Mutations in a minibinder directed at a CBS domain protein

Target, a CBS domain containing protein from Desulfovibrionaceae: MMLRKRAWDMMRDEFPTVQDDASLAEAIRVMRQSMVDTPDSQVVVVKNKNGKLVGAINLWKLFKAVKQSVLKDENLKSDGKVDWDQQFANACLICTQLRLDDYLIKNPPILKPNEPILLVLDTFLKSRRDWALVVEGDRVMGVVYVTDVYREMTRDMVQIF

Starting binder, 75 residues: DDDDDDDDDEKEEALFAAFTWLPLLIDFIRLVSQQLQKNIKKGDPEKIEQVLAFAAYVLGNFAEYFKNLADFMNQ

Computed backbone of the complex, before any changes:
């Protein structure tokens, strides 16, 4: 079997990052900028001023922030006549004022750089997530997505079989 | 006033990740089918056996993921 790959062989070593004192709006901006070059980049790493890992925020957390901003609008709940364009504009303004800490994933899935692919898969299975951070000490080395693992697992299948 | 959403949010997050896992499973079934057809046409029984063994391993991982998801959704 061609399952000798490790986390560092499958990780993306370029990934979007913000500091922990950043706003949620800054995290959105950084994620959108990363998606210009890497459309499936959905995880923003959050570090403190010393460069140590604090947590992460993913695309789902950003959707949650927008959803909560729209659905908590009292005018939406009590009035059948809703200008949806204005309501989304208001929700976006509210969302940019939200605290990053309220949407931060503080216990992201963690991999060591030399973690073999079988233990990487076990991490995804147990966390029920489709991404993990590769961390050495307090520093994030990269991000692994389950699609990257799948691609490595099946890469040679067409050639070998 | 919206405390009920916390459990739903965790389950929704898990389902969001499942939208990544499910297309990979579908693609893997397609890939296995292609490799079996190729090696059946070639008459290569050793390659057929190797494809099936690899498929069983990979499908076992997909099955465990979806079982863990189902267990979590039923909590």
């Amino acid at each position: 079997m061609m399952l000798r790959k490790r986390a560092w062989d499958m990780m993306r070593d370029e990934f979007p990052t913000v500091q922990d004192d950043a706003s949620l709006a800054e995290a959105i901006r950084v994620m959108r900028q990363s998606m210009v070059d890497t459309p499936d980049s959905q995880v923003v790493v959050v570090k403190n001023k010393n460069g140590k890992l604090v947590g992460a925020i993913n695309l789902w957390k950003l959707f949650k922030a927008v959803k909560q901003s729209v659905l908590k609008d009292e005018n939406l709940k009590s009035d059948g006549k809703v200008d949806w364009d204005q309501q989304f504009a208001n929700a976006c303004l509210i969302c940019t004022q939200l605290r990053l800490d309220d949407y931060l994933i503080k216990n992201p899935p963690i991999l060591k750089p030399n973690e073999p692919i079988l233990l990487v898969l076990d991490t995804f299975l147990k966390s029920r997530r489709d991404w993990a951070l590769v961390v050495e000490g307090d520093r994030v080395m990269g991000v692994v997505y389950v699609t990257d693992v799948y691609r490595e697992m099946t890469r040679d299948m067409v050639q070998i079989f | 006033d919206d405390d009920d959403d916390d459990d739903d949010d965790e389950k929704e997050e898990a389902l969001f990740a499942a939208f990544t896992w499910l297309p990979l499973l579908i693609d893997f079934i397609r890939l296995v089918s292609q490799q079996l057809q190729k090696n059946i046409k070639k008459g290569d029984p050793e390659k057929i056996e190797q494809v099936l063994a690899f498929a069983a391993y990979v499908l076992g991982n997909f099955a465990e993921y979806f079982k863990n998801l189902a267990d979590f959704m039923n909590q």

The site was mostly helical. On the target it ran from Leu59 and Trp60, past the charged loop of Arg128, Arg129 and Asp130, across Leu118, Leu125 and Tyr150, to Met157 and Phe161. Two binder helices lay against it. All structures and binding effects described here were computed, and none was measured. Each design was made from, and compared with, the best one so far, called the reference.

Design 1 changed Phe16 to Met and Phe72 to Leu. Phe16, in the first helix, had touched target Leu59, Trp60 and Phe63, and Phe72, in the second, target Arg128. The modelled complex appeared far less stable than the reference. Leu72 still met target Arg128, but Met16 kept only Trp60, suggesting that a flexible chain covered this patch less well than a ring.

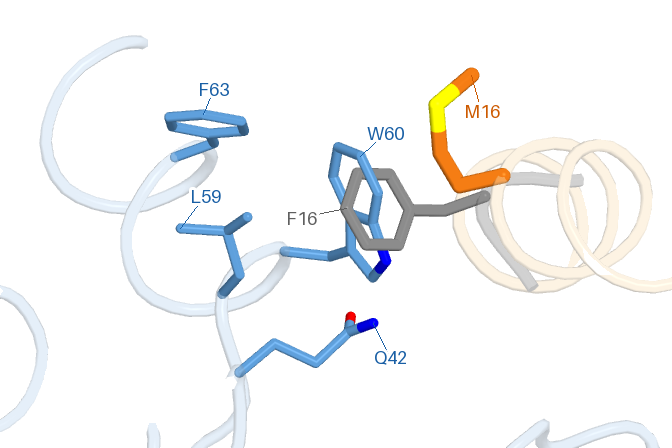
Phe16 to Met beside target Leu59, Trp60 and Phe63, with the old side chain gray, the new one orange and target residues blue. These views use one predicted model apiece and draw its polar contacts as dashes; the description keeps to bonds found in a majority of the models.

Design 2 changed Lys47 to Ser and Phe62 to Tyr in the second helix. Lys47 had hydrogen-bonded to the backbone of target Ile160, and Phe62 had rested on target Tyr150. The pair was predicted to hurt binding greatly. Ser47 made no lasting contact and Tyr62 only grazed Tyr150, so either lost interaction could have been responsible.

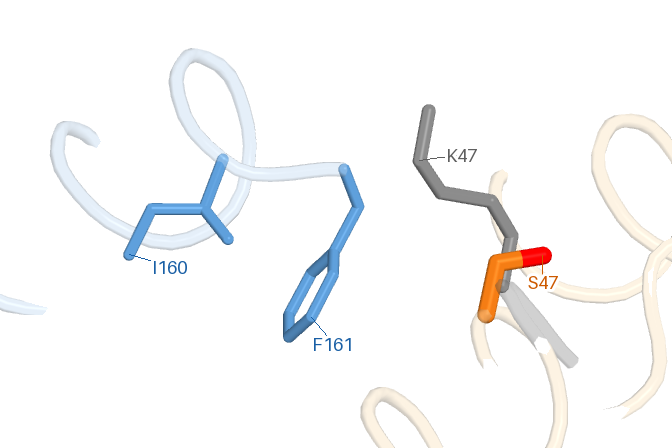
Lys47 to Ser beside target Ile160 and Phe161.

Design 3 changed Asp27 to Thr and Gln35 to Phe in the first helix. Asp27 had hydrogen-bonded to target Tyr150, and Gln35 had lain against target Met157 and Phe161. The binder showed a large loss in predicted affinity. It could not be placed reliably on the target, so contacts offered no explanation.

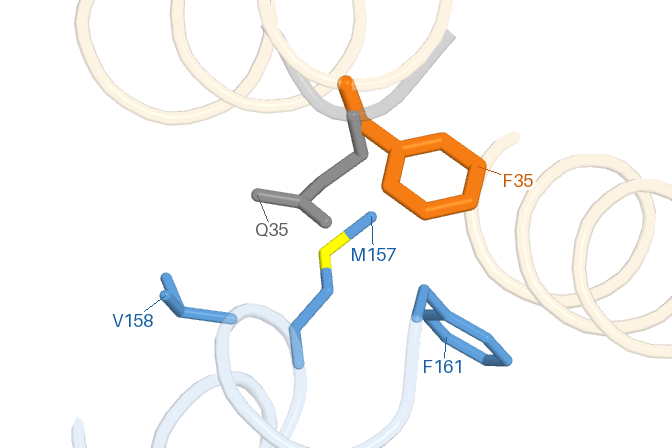
Gln35 to Phe near target Met157 and Phe161, with the variant laid onto the earlier design's pose.

Design 4 changed Glu13 to Ile and Tyr65 to Ile. Glu13 had touched target Trp60 and formed a salt bridge with Arg129, while Tyr65 had spanned target Leu125 and Arg128. Our calculations indicated that the mutations strongly disfavored complex formation. Ile13 touched the same partners without pairing charges, and Ile65 reached only Leu125. Losing the charge, the ring or both may have mattered.

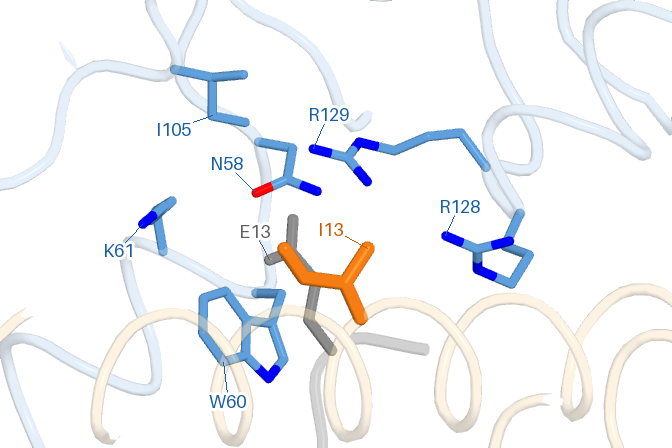
Glu13 to Ile beside target Trp60 and Arg129.

Design 5 changed Phe16 to Leu, at the target's Trp60 patch, and Leu69 to Arg, where the leucine had only brushed target Arg128. Predicted binding strength was far lower than for the reference. No dependable pose emerged, so loss of the ring and repulsion between arginines remained conjectures.

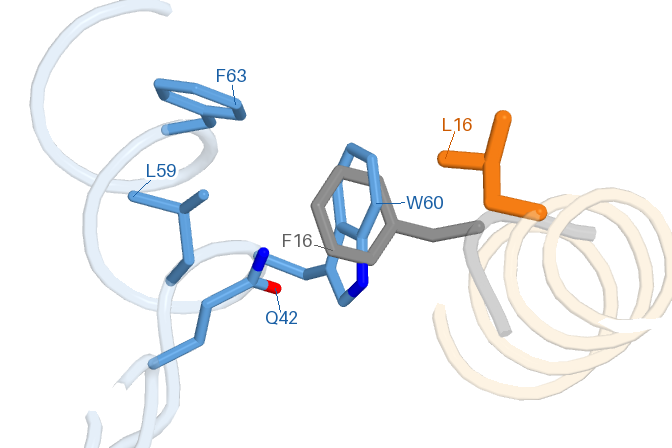
Phe16 to Leu with target Leu59, Trp60 and Phe63.

Design 6 changed Ala17 to Glu and Gln35 to Ile. Ala17 had sat against target Arg129 and Asp130, and Gln35 against target Met157 and Phe161. Computed association was disfavored relative to the reference. Ile35 kept both partners. Glu17 gained hydrogen bonds and a salt bridge to target Arg129, but brought its negative charge close to Asp130, which may have outweighed those gains.

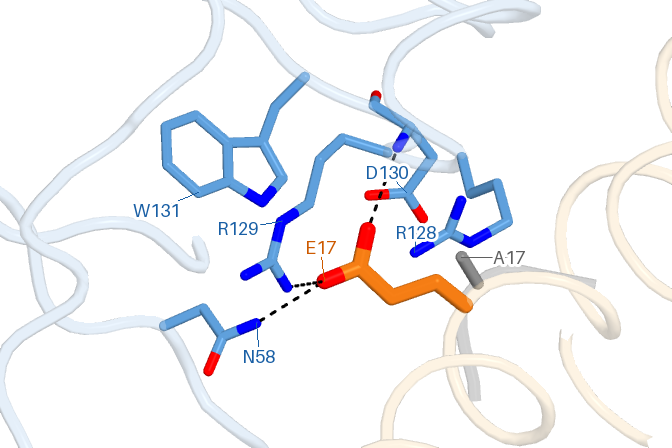
Ala17 to Glu beside target Asn58, Arg129 and Asp130.

Design 7 changed Gln35 to Ala, next to target Met157 and Phe161, and Tyr57 to Phe, where the tyrosine had touched target Leu118. The modelled complex appeared about as stable as the reference. Ala35 scarcely reached its former partners, whereas Phe57 kept Leu118 and added target Leu3. A small loss and gain may have cancelled, or neither mattered much.

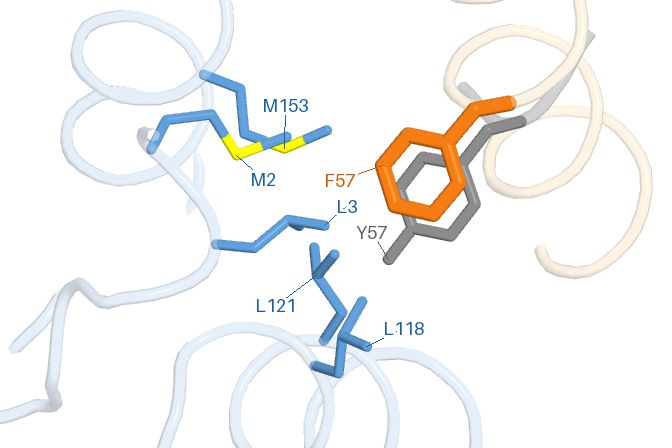
Tyr57 to Phe beside target Leu3 and Leu118.

Design 8 changed Ala17 to His, against the target's charged loop, and Phe54 to Tyr, against target Met157 and Phe161. In the calculations the pair seemed to hurt binding. His17 hydrogen-bonded to target Asp130, and Tyr54 to the backbone of target Met153. These bonds perhaps failed to repay the cost of burying polar groups, and binder Trp21 also lost target Leu125.

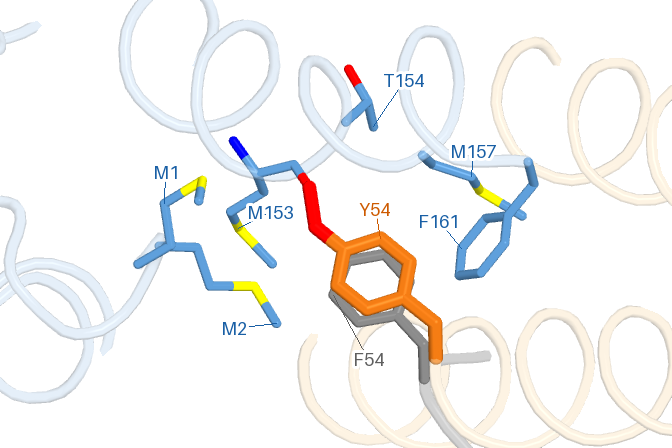
Phe54 to Tyr beside target Met2, Met153, Met157 and Phe161.

Design 9 changed Phe28 to Val and Asn68 to Tyr. Phe28 had covered target Tyr150 and Thr154, and Asn68 had hydrogen-bonded to the backbone of target Leu125. Predicted affinity fell far below that of the reference. Val28 no longer reached Thr154, and Tyr68 traded the hydrogen bond for packing against target Leu125 and Lys126. Binder Asp27 also lost its bond to Tyr150, hinting at a loosened interface center.

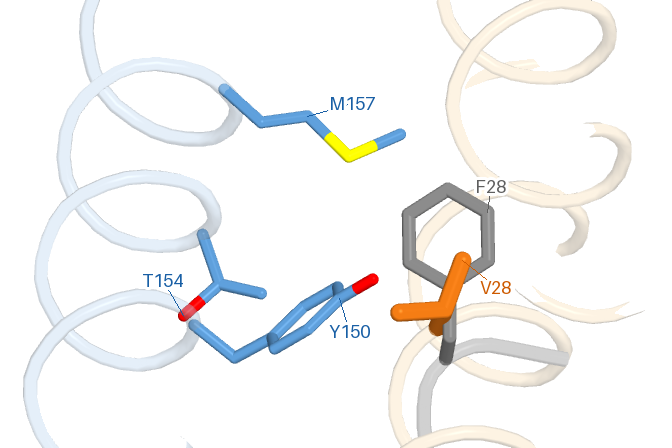
Phe28 to Val beside target Tyr150 and Thr154.

Design 10 changed Phe16 to Glu and Tyr57 to Phe, whose original rings had met the target's Trp60 patch and Leu118, respectively. Our calculations indicated that complex formation was strongly disfavored. Glu16 retained only Trp60. Since Phe57 had been tolerated in design 7, a charge on the hydrophobic patch was the likelier cause.

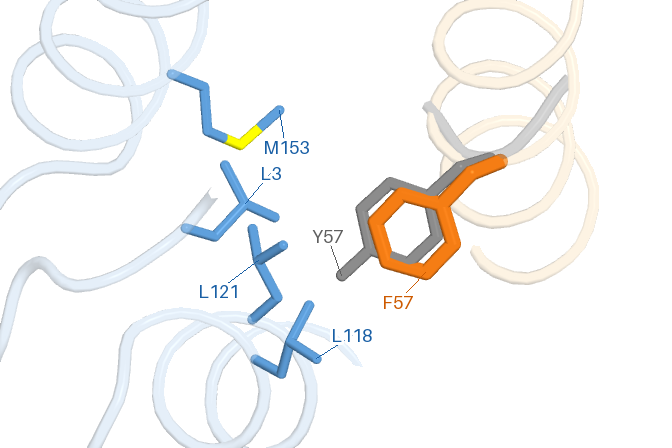
Tyr57 to Phe with target Leu3, Leu118 and Leu121.

Design 11 changed Phe16 to Val and Phe72 to Asn, replacing the rings that had faced target Trp60 and Arg128. Computed binding strength was much lower than for the reference. The pose was too uncertain to interpret, although the result matched those of the other designs lacking Phe16.

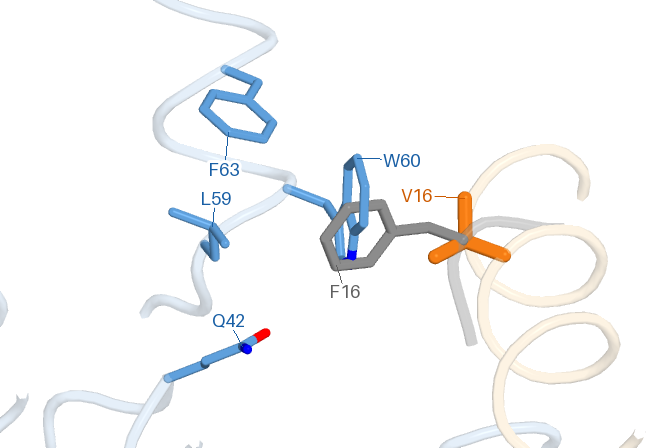
Phe16 to Val with target Leu59, Trp60 and Phe63.

Design 12 changed Glu13 to Asp and Tyr65 to Ala. Glu13 had engaged target Trp60 and Arg129, and Tyr65 target Leu125 and Arg128. Predicted association was heavily disfavored relative to the reference. Asp13 formed salt bridges with target Lys61 and Arg129 but left Trp60, and Ala65 kept only Leu125. Binder Trp21 and Phe28 also lost some packing, so the shorter side chains may have altered the wider fit.

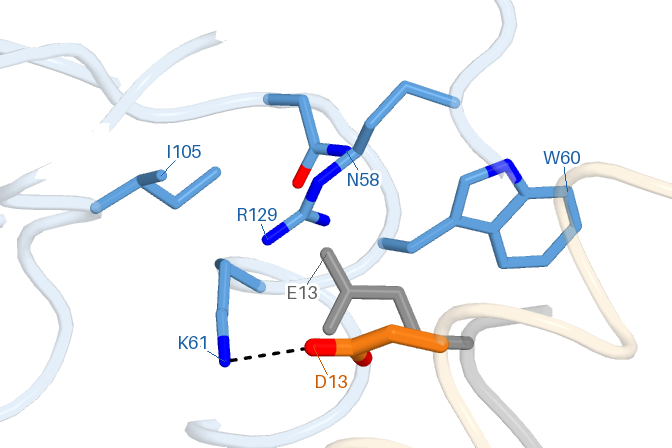
Glu13 to Asp beside target Trp60, Lys61 and Arg129.

Design 13 changed Glu13 to Tyr, at the salt bridge with target Arg129, and Gln35 to Arg, beside target Met157 and Phe161. The modelled complex appeared much less stable than the reference. Tyr13 touched target Arg128 instead, Arg35 kept only Met157, and binder Trp21 left target Phe124 and Leu125. The larger residues may have displaced the first helix.

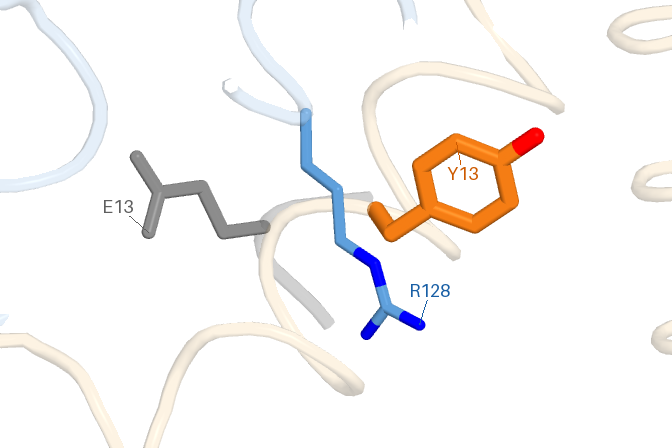
Glu13 to Tyr near target Arg128, with the old binder laid onto the new pose.

Design 14 combined Glu13 to Asp, next to target Trp60 and Arg129, with Phe72 to Leu, next to target Arg128. The pair was predicted to matter little for binding. Asp13 paired with target Lys61 and Arg129, and Leu72 stayed on Arg128. This tolerance suggested that the losses in designs 1 and 12 came mainly from replacing Phe16 and Tyr65.

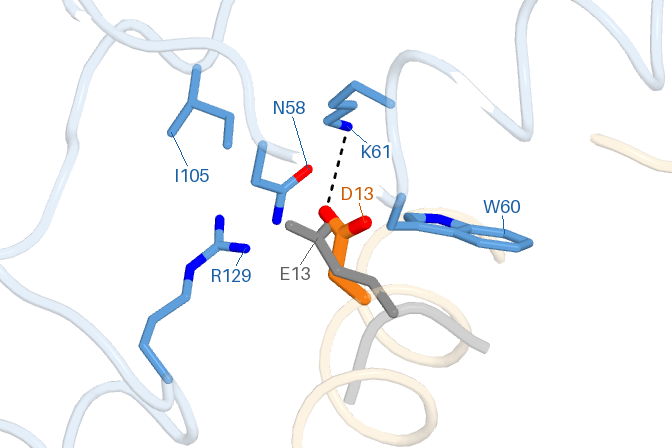
Glu13 to Asp with target Asn58, Lys61 and Arg129.

Design 15, still built on the starting binder, changed Asn61 to Ile and Lys67 to Ser in the second helix. Asn61 had only skimmed target Leu121 and Leu125, and Lys67 had made no persistent contact. The binder showed a gain in predicted affinity and became the reference. Ile61 settled against Leu121, while Ser67 stayed clear of the target. A better hydrophobic match at position 61 was the probable reason, though neither mutation was tried alone.

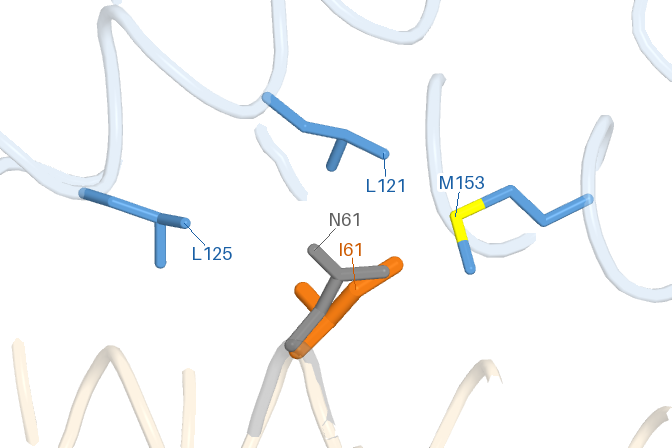
Asn61 to Ile beside target Leu121 and Leu125.

Design 16 added Tyr57 to Phe and Tyr65 to Phe. The first tyrosine had touched target Leu118, and the second target Leu125 and Arg128. Our calculations indicated that the pair favored complex formation, and both mutations were carried forward. The rings kept their partners, and binder Ile61 now also reached Leu125. Removing hydroxyls may have made burial against leucines easier, but the contribution of each was unresolved.

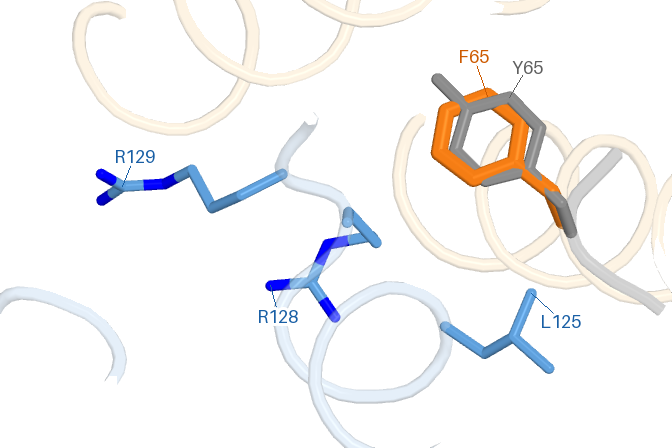
Tyr65 to Phe beside target Leu125 and Arg128.

Design 17 changed Trp21 to Met and Asp27 to Lys. Trp21 had contacted target Phe124, Leu125 and Val146 and hydrogen-bonded to the Arg129 backbone, while Asp27 had bonded to target Tyr150. Predicted binding strength was lower than for the reference. Met21 kept only Val146, and Lys27 touched Tyr150 without a hydrogen bond. Reduced packing and the missing bonds could each have contributed.

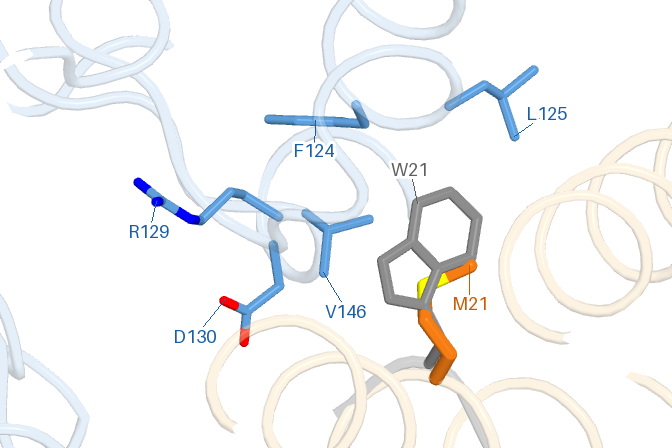
Trp21 to Met beside target Phe124, Leu125 and Val146.

Design 18 changed Val58 to Ile and Phe72 to Met. Val58 had hardly reached target Met153, and Phe72 had lain on target Arg128. Computed association was on par with the reference, which was retained. Ile58 made firmer contact with Met153 and Met72 kept Arg128, suggesting some latitude among hydrophobic residues here.

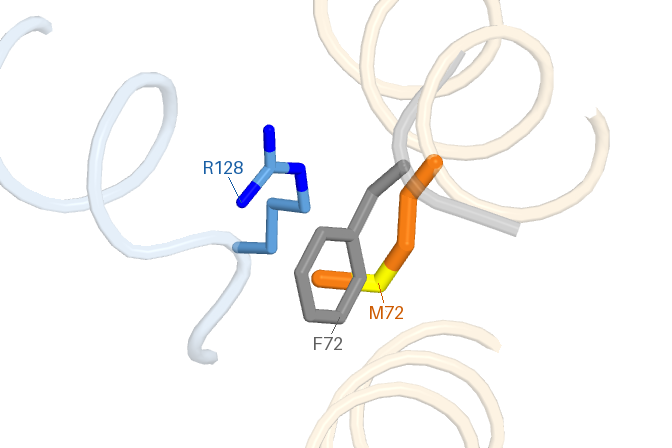
Phe72 to Met beside target Arg128.

The best binder overall was design 16, carrying Tyr57 to Phe, Asn61 to Ile, Tyr65 to Phe and Lys67 to Ser. It was predicted to bind far better than the starting binder, with a confidently modelled interface.

Final binder: DDDDDDDDDEKEEALFAAFTWLPLLIDFIRLVSQQLQKNIKKGDPEKIEQVLAFAAFVLGIFAEFFSNLADFMNQ

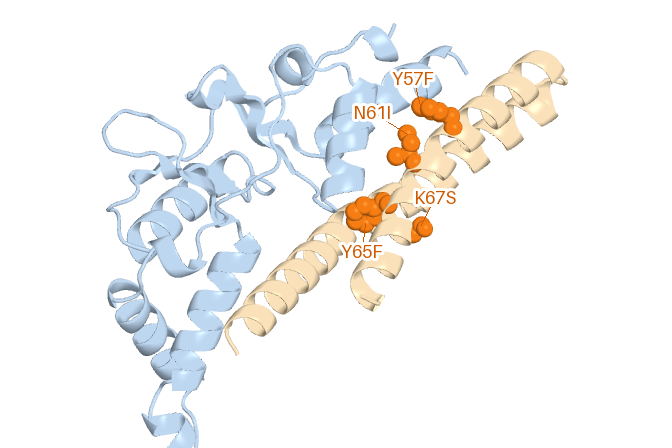
The final complex, with the target pale blue, the binder pale orange and side chains that differ from the start as orange spheres.

The predictions favored a first helix with large aromatic residues: Phe16 on target Leu59 and Trp60, Trp21 among target Phe124, Leu125 and Val146, and Phe28 on target Tyr150 and Thr154. Because mutations came in pairs, these preferences were inferences, best supported for Phe16. The favored designs also kept an acidic residue at binder position 13, a small Ala17 against the charged loop, and hydrogen bonds from Asp27 to target Tyr150 and from Lys47 and Asn68 to the target backbone.

On the second helix, the predictions favored a hydrophobic face of Phe57, Ile61 and Phe65 opposite target Leu118, Leu121 and Leu125, while position 72 accepted Phe, Leu or Met. They argued against removing the rings at binder positions 16, 21, 28 and 65, placing charge on the target's Trp60 patch, or crowding target Asp130 with an acidic or bulky residue. Designs adding hydroxyls to binder Phe54 or Phe62 also fared worse, and extra hydrogen bonds or salt bridges did not by themselves ensure stronger predicted binding.